Tuning a nanobody against ribosomal protein bS20

The target is bacterial small ribosomal subunit protein bS20: MPNIKSAKKRVLVSKRRNAENTAKKSRVKTAVKKYNAAIAAGDVALAEQLLPATVSVIDRATSDGVFHPNTAARKKATLCRALDKLKKNA

The starting nanobody, numbered sequentially like the target: QVQLQESGGGSVQAGGSLRLSCVASGSFSGIIYMDWYRQAPGKQRELVAGIASTGYTIYGDFVKGRFTISRDNAKNTVYLQMDSLKPEDTAVYYCAALVQDPSGDYDFYWGHGTQVTVSS

Predicted complex (target, then binder):
């Protein structure tokens, strides 16, 4: 078993990593919120500008281990379907 | 490449008002969103408000109509009018922007922050 010094280091590293992951999830949540608001408003032009930026934030978070690749793929597919649906109904 | 400079922070009593400003400068082809975030000691940074280049706005749930975001595209400036301020609004307020650079890539920039202190 690691000594007390090693256990204290692991706790400190874990707390820092958890805070970083929470911040990265929050950035994804904000980006998706902005995109969904554009979709709800029917603003095709804004949604088209936001989509690649939102995908990029999701991909960066996935690369950092914040999301499972399957979760990221579903999130991106949902974003794309929402825009396609909006364009079809416009 | 892009600099964001906040101004207008300060101290006020509860119930008071402040207006924050943020000017974007540098090299970019467009600013898609300009935002205000805030961070109180020991808390996560949270979205206060955002405004798109088209004028579309979004607010954090805690705002409840007390804050109004606006934008002057000609000056690359975003404003946050904060009314009915509460001690809970005490935080460092950060300007942020989602920018398309001249090469077509998207980047997110932060300002340095301005302190808002609301005393009871």
């Amino acid at each position: 078993m690691p000594n007390i010094k090693s256990a204290k280091k692991r706790v400190l590293v874990s707390k820092r990593r958890n805070a970083e992951n929470t911040a990265k999830k929050s950035r994804v949540k904000t980006a998706v919120k902005k995109y969904n608001a554009a979709i709800a408003a029917g603003d095709v032009a804004l949604a088209e500008q936001l989509l690649p930026a939102t995908v990029s934030v999701i991909d960066r978070a996935t690369s950092d281990g914040v999301f499972h690749p399957n979760t990221a793929a579903r999130k991106k597919a949902t974003l794309c379907r929402a825009l396609d649906k909006l364009k079809k109904n416009a | 490449q892009v600099q964001l400079q906040e101004s207008g922070g300060g101290s006020v009593q509860a119930g008071g008002s402040l207006r924050l400003s943020c000017v974007a400068s540098g090299s970019f082809s467009g600013i898609i969103y300009m935002d205000w975030y805030r961070q109180a000691p020991g808390k996560q940074r949270e979205l206060v408000a955002g405004i798109a280049s088209t004028g579309y706005t979004i607010y954090g749930d805690f705002v409840k109509g007390r804050f109004t975001i606006s934008r002057d595209n000609a000056k690359n400036t975003v404003y946050l009018q904060m009314d009915s301020l509460k001690p809970e609004d005490t935080a460092v307020y950060y300007c942020a922007a989602l920018v398309q650079d001249p090469s077509g890539d998207y980047d997110f920039y932060w300002g340095h922050g301005t302190q808002v202190t609301v005393s009871s």

All structures and effects on binding here are computational predictions, not measurements.

1. With Tyr33Leu/Tyr56Phe, the binder is predicted to grip the target far worse than the starting design, our first reference. Tyr33 in CDR1 normally rests against target Lys34 and Leu50, while Tyr56 in CDR2 covers target Ala37, Ala41 and Leu46 and hydrogen-bonds to the Ala37 backbone. The mutant gives up one aromatic ring and both hydroxyls, and cannot be placed reliably on the target.

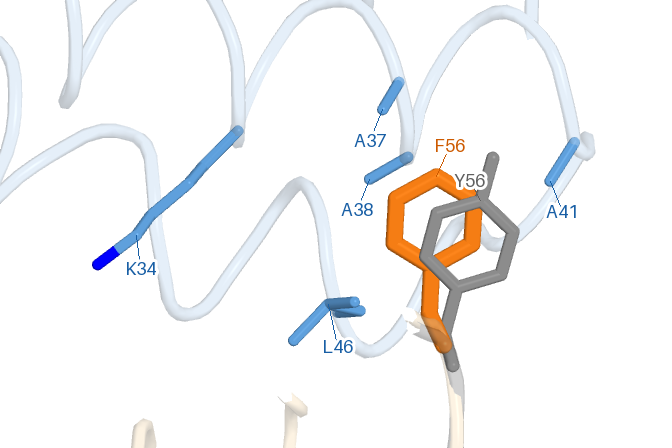
Tyr56Phe overlaid on the reference pose near target Ala37, Ala41 and Leu46, with the old side chain gray, the new one orange and target residues blue. Throughout, dashed lines are the polar contacts of just the one model drawn; a bond that most other predictions lack is treated as absent in the text.

2. In the Ser53Arg/Tyr56Trp mutant, the modelled interaction is greatly weakened, and no dependable pose emerges. Binder Ser53 only grazes target Gln49 in the reference. Arginine adds bulk and positive charge against an already basic protein, and tryptophan may not fit where Tyr56 sits. Either could be responsible.

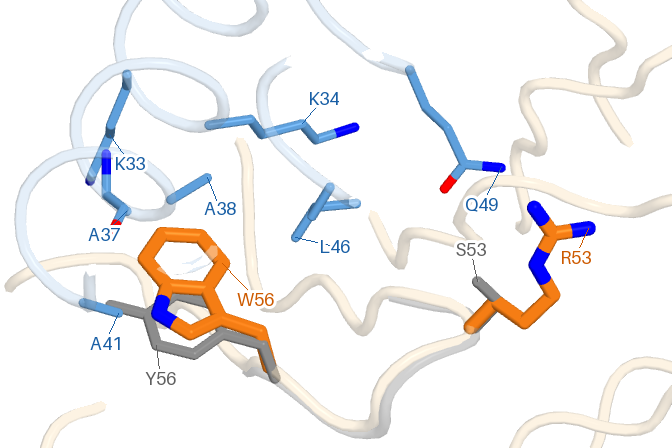
Tyr56Trp and Ser53Arg overlaid on the reference pose, near target Ala37, Ala41, Leu46 and Gln49.

3. Carrying Ile32Asp/Leu98Phe, the binder is expected to bind far worse than the reference. Ile32 in CDR1 leans on target Gln49, and Leu98 in CDR3 on target Ala53. Aspartate replaces a greasy side chain with a charge that is costly to bury, but with the pose uncertain, its effect cannot be separated from the phenylalanine's.

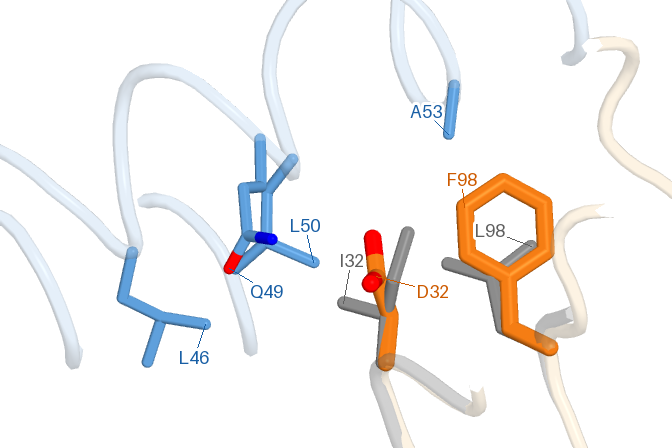
Ile32Asp and Leu98Phe overlaid on the reference pose, near target Gln49, Leu50 and Ala53.

4. Under Thr54Ser/Tyr56Lys, interaction with the target is predicted to be disfavoured. Binder Thr54 just brushes target Asp43 and Leu46, so the larger change is probably trading the Tyr56 ring for a flexible, charged chain beside nonpolar residues. No trustworthy pose is available to confirm that.

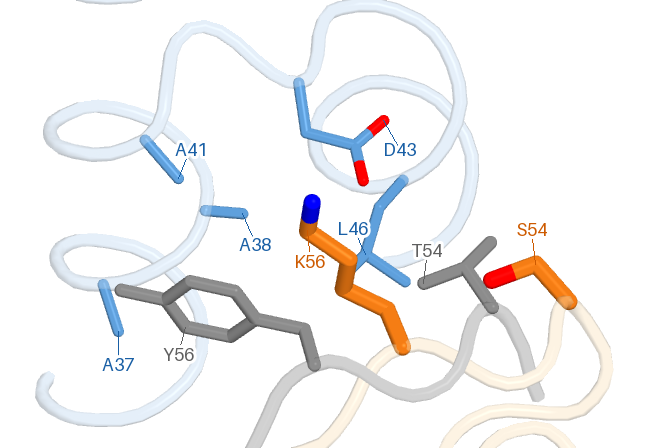
Tyr56Lys and Thr54Ser with target Ala37, Ala41, Asp43 and Leu46.

5. The complex with Ile32Trp/Thr54Arg is predicted to be looser than the reference. Arginine at binder position 54 could in principle pair with target Asp43, but the mutant has no well-defined placement. Both side chains grow considerably, so crowding around target Gln49 and Leu46 is plausible.

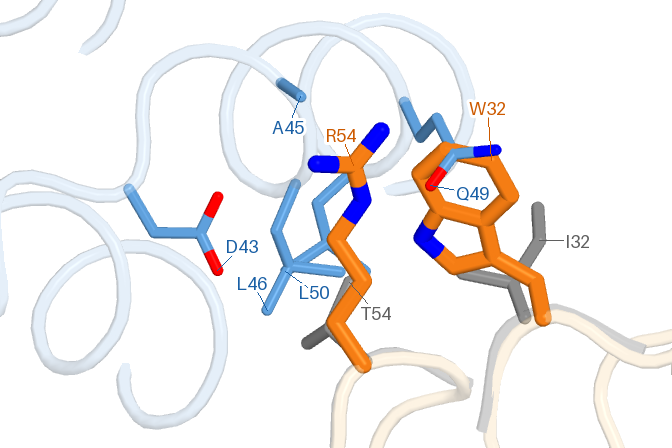
Ile32Trp and Thr54Arg overlaid on the reference pose, near target Asp43, Leu46 and Gln49.

6. The predicted effect of Asp35Trp/Ala52Ser on affinity is detrimental. Binder Asp35 forms a salt bridge with target Lys34, which tryptophan cannot do, and serine puts a hydroxyl where binder Ala52 meets target Leu46. Both changes look chemically costly, and the pose becomes unreliable.

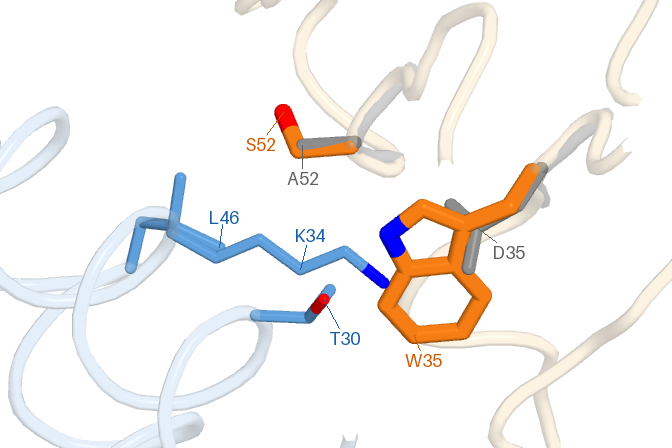
Asp35Trp and Ala52Ser overlaid on the reference pose, near target Lys34 and Leu46.

7. With Tyr59Gly/Tyr106Ala, the binder is predicted to grip better, and this mutant becomes the reference. In CDR3, Tyr106 lay against target Pro52 and Ala53. Ala106 keeps the Ala53 contact, and its backbone hydrogen-bonds to target Ser56 and Arg60, perhaps because a smaller side chain lets the loop approach. Binder Ser53 gains a hydrogen bond to target Gln49 and binder Phe108 picks up target Thr30 and Ala31. Against that, binder position 59 loses its backbone hydrogen bond to target Lys33, and Leu98 eases off target Ala53. The credit belongs to the pair.

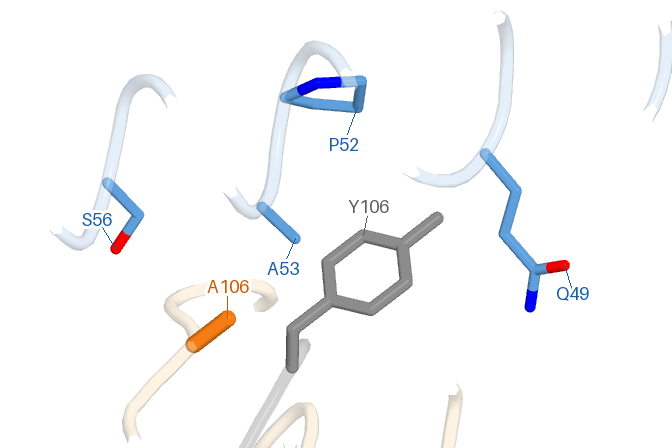
Tyr106Ala with target Pro52, Ala53 and Ser56.

8. In the Tyr33Phe/Thr54Ile mutant, the computed interaction is much weaker, with no settled pose. Phenylalanine keeps the ring that lies on target Lys34 and Leu50, and isoleucine looks reasonable beside target Leu46. Each removes a hydroxyl, but the reference contacts do not explain so large a drop.

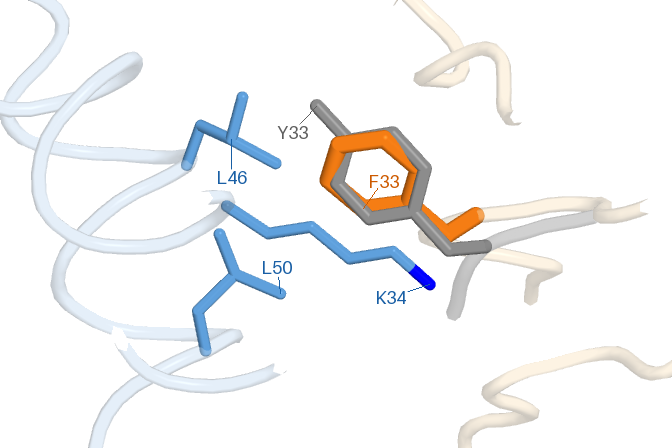
Tyr33Phe with target Lys34, Leu46 and Leu50.

9. Carrying Thr54Pro/Ala106Gly, the binder is predicted to bind far worse than the reference and has no credible placement. Proline constrains the CDR2 backbone near target Leu46. Glycine removes the methyl group touching target Ala53 and may loosen the backbone that bonds to target Ser56 and Arg60.

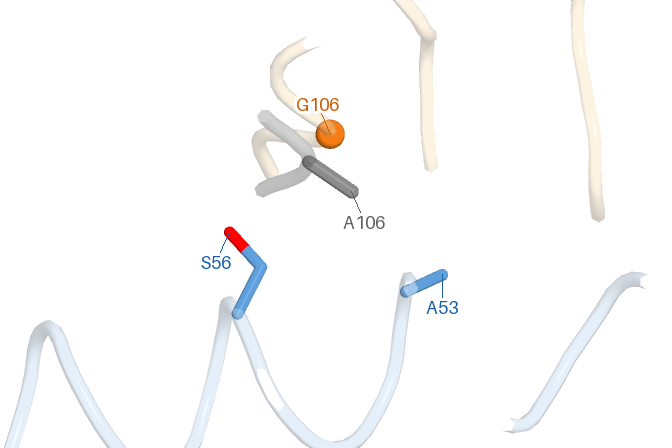
Ala106Gly overlaid on the reference pose, near target Ala53 and Ser56.

10. Under Ile32Ala/Ala106Tyr, the modelled interaction is strongly disfavoured and the pose is in doubt. Ile32 now contacts target Leu50 as well as Gln49, and alanine probably falls short of them. Restoring Tyr106 may also undo the close approach of CDR3.

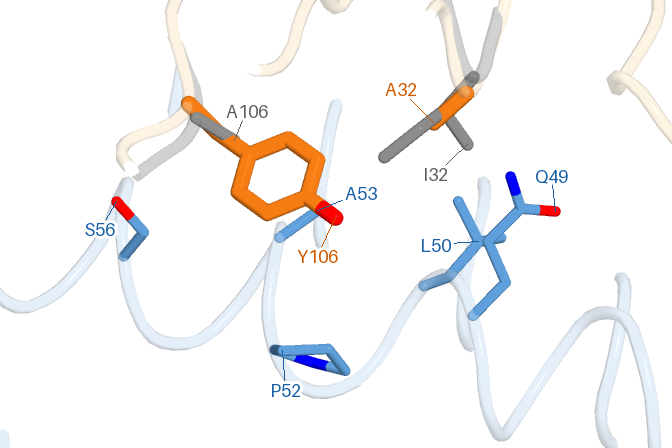
Ala106Tyr and Ile32Ala with target Gln49, Leu50, Pro52, Ala53 and Ser56.

11. The complex with Tyr33Phe/Ala106Tyr is predicted to be far looser than the reference, again without a reliable pose. Each mutation has already appeared in a poor mutant with a different partner. That casts suspicion on both losing the Tyr33 hydroxyl and restoring bulk beside target Ala53, but isolates neither.

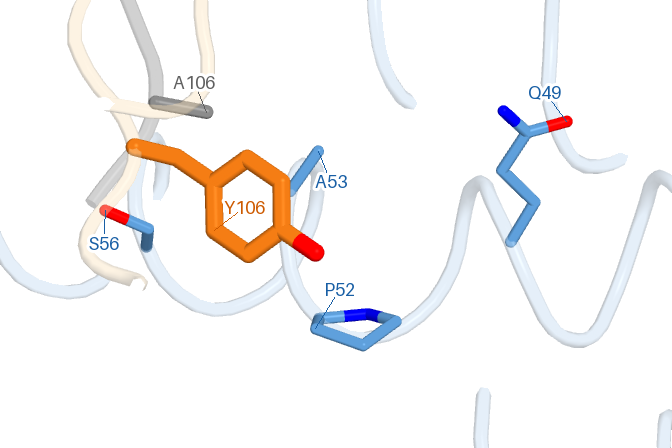
Ala106Tyr with target Pro52, Ala53 and Ser56.

12. The expected effect of Leu98Phe/Asp105Gln on affinity is strongly beneficial, making this the new reference. Leu98 only skimmed target Leu50, Ala53 and Val57, whereas Phe98 presses against all three plus Ala31, apparently filling out a hydrophobic patch. Gln105 turns a marginal contact into a hydrogen bond with target Arg60. Binder Thr54 also settles onto target Leu46, while Phe108 leaves target Lys34. Leu98Phe was in mutant 3 too, with another partner and background, so a poor pair need not rule out both its members.

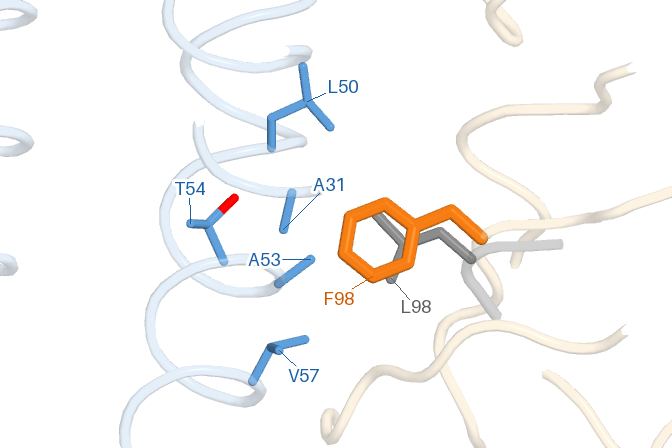
Leu98Phe with target Ala31, Leu50, Ala53 and Val57.

13. With Ile32Leu/Asp107Tyr, the binder is predicted to grip better, and the reference moves to this mutant. Leu32 keeps target Leu50 and lets go of Gln49. Tyr107 still lies against target Arg60 but forfeits the aspartate's salt bridges to target Arg27 and Arg60, while binder Gln105 adds a hydrogen bond to target Ser56. Aromatic rings pair well with arginine and exposed salt bridges often contribute little, which may explain why the trade is affordable.

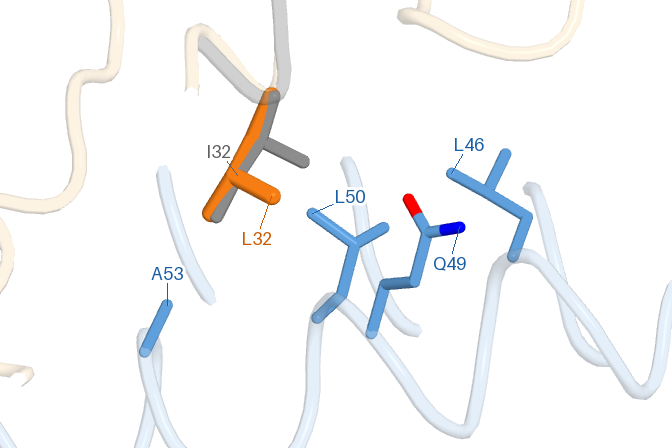
Ile32Leu with target Gln49, Leu50 and Ala53.

14. In the Ala52Gln/Ser53Ala mutant, the predicted interaction is sharply weakened and the binder's position is unclear. Glutamine may be too large where binder Ala52 meets target Leu46, and alanine cannot make the hydrogen bond from binder Ser53 to target Gln49.

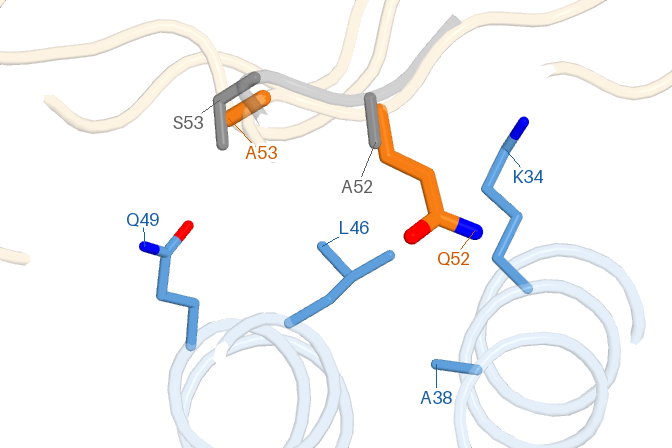
Ala52Gln and Ser53Ala overlaid on the reference pose, near target Leu46 and Gln49.

15. Carrying Tyr33Arg/Gln105Arg, the binder is expected to bind far worse than the reference, with no convincing pose. The mutations replace a ring lying on target Lys34 and Leu50 and an amide bonded to target Ser56 and Arg60. Both put positive charge beside a basic residue, so repulsion is a reasonable guess.

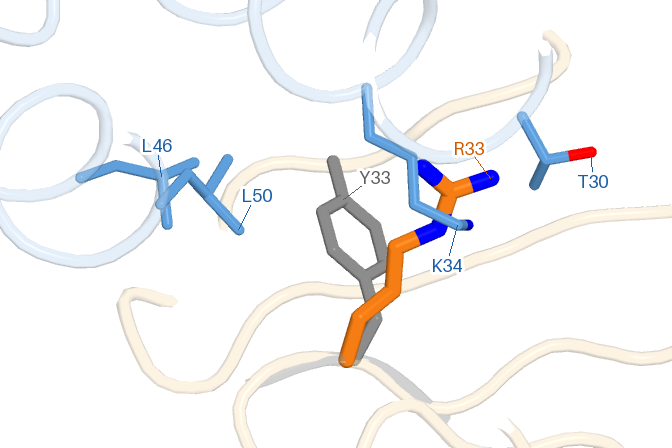
Tyr33Arg overlaid on the reference pose, near target Lys34 and Leu50.

16. Under Tyr56Val/Phe108Met, interaction is predicted to be heavily disfavoured. Binder Val56 keeps target Leu46 and swaps Ala41 for Ala37. Met108 loses the ring's contacts with target Arg27, Thr30 and Ala31 and only grazes Lys34. Binder Phe98 slips off target Ala31 and Val57, and the hydrogen bond to target Gln49 disappears. New hydrogen bonds, from binder Tyr33 to the target Lys34 backbone and binder Thr54 to target Asp43, apparently cannot offset the lost packing.

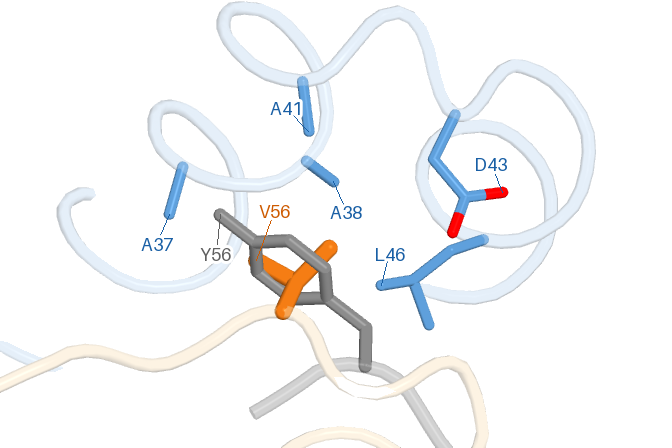
Tyr56Val with target Ala37, Ala41 and Leu46.

17. The complex with Leu32Asp/Tyr107Asp is predicted to be far looser than the reference and has no dependable pose. Asp107 was present in earlier references, so the likelier problem is the charge at position 32 facing hydrophobic target Leu50. That would also fit mutant 3.

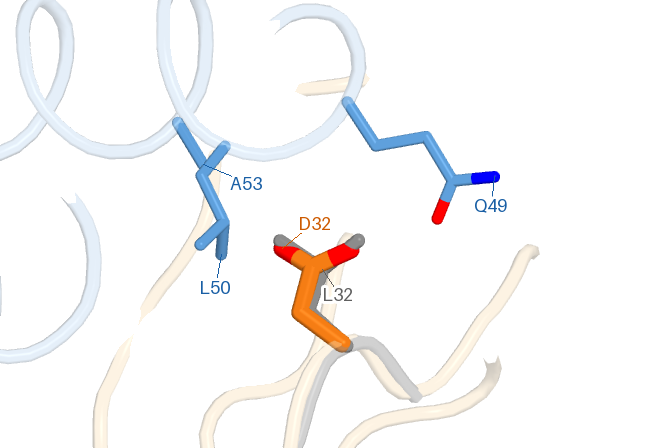
Leu32Asp overlaid on the reference pose, near target Gln49, Leu50 and Ala53.

18. The predicted effect of Phe98Met/Gln105Arg on affinity is strongly detrimental. Met98 only skims target Lys34, Leu50 and Ala53, much as leucine underfilled this patch, and Arg105 holds no consistent contact. Binder Ala106 loses its bond to target Ser56, and binder Ser53 and Tyr56 release target Gln49 and Leu46. New contacts from binder Thr54, Ile58 and Phe108 to target Asp43, Lys34 and Val57, respectively, suggest a shifted fit that does not compensate.

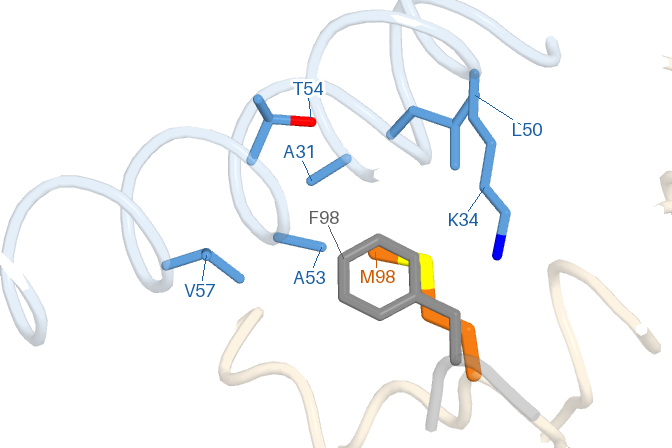
Phe98Met with target Ala31, Leu50, Ala53 and Val57.

The best design overall is mutant 13, carrying Ile32Leu/Tyr59Gly/Leu98Phe/Asp105Gln/Tyr106Ala/Asp107Tyr. Its interface is modelled with confidence, and it is predicted to bind far better than the start.

Its sequence: QVQLQESGGGSVQAGGSLRLSCVASGSFSGILYMDWYRQAPGKQRELVAGIASTGYTIGGDFVKGRFTISRDNAKNTVYLQMDSLKPEDTAVYYCAAFVQDPSGQAYFYWGHGTQVTVSS

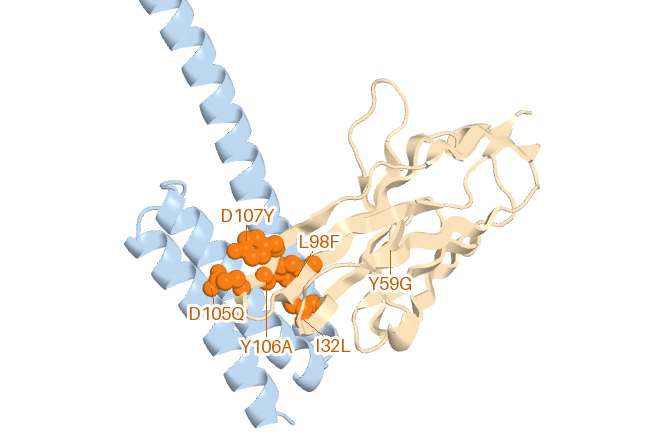
The final complex, with the target pale blue, the binder pale orange and side chains that differ from the start as orange spheres.

So what does bS20 want? Mutations came in pairs, so individual preferences are inferences, but the predictions favour broad nonpolar coverage of its helices. That means Phe98 on target Ala31, Leu50, Ala53 and Val57, Phe108 on target Arg27, Thr30 and Ala31, and Leu32 and Tyr33 on target Leu50. Around target Leu46, they favour keeping the binder's small Ala52 and Thr54 and its aromatic Tyr56.

On the polar side, they favour binder Asp35 opposite target Lys34 and binder Ser53 bonding to target Gln49. Target Ser56 and Arg60 are best met by neutral Gln105 and the backbone of a small Ala106, with Tyr107 resting on the arginine. Gly59 comes along with Ala106 but makes no steady contact.

The things to avoid are added positive charge, aspartate at binder position 32, extra bulk at 52 or 106, and replacing the rings at 33, 56, 98 and 108. Even tyrosine to phenylalanine at 33 or 56 appears only in mutants predicted to bind far worse.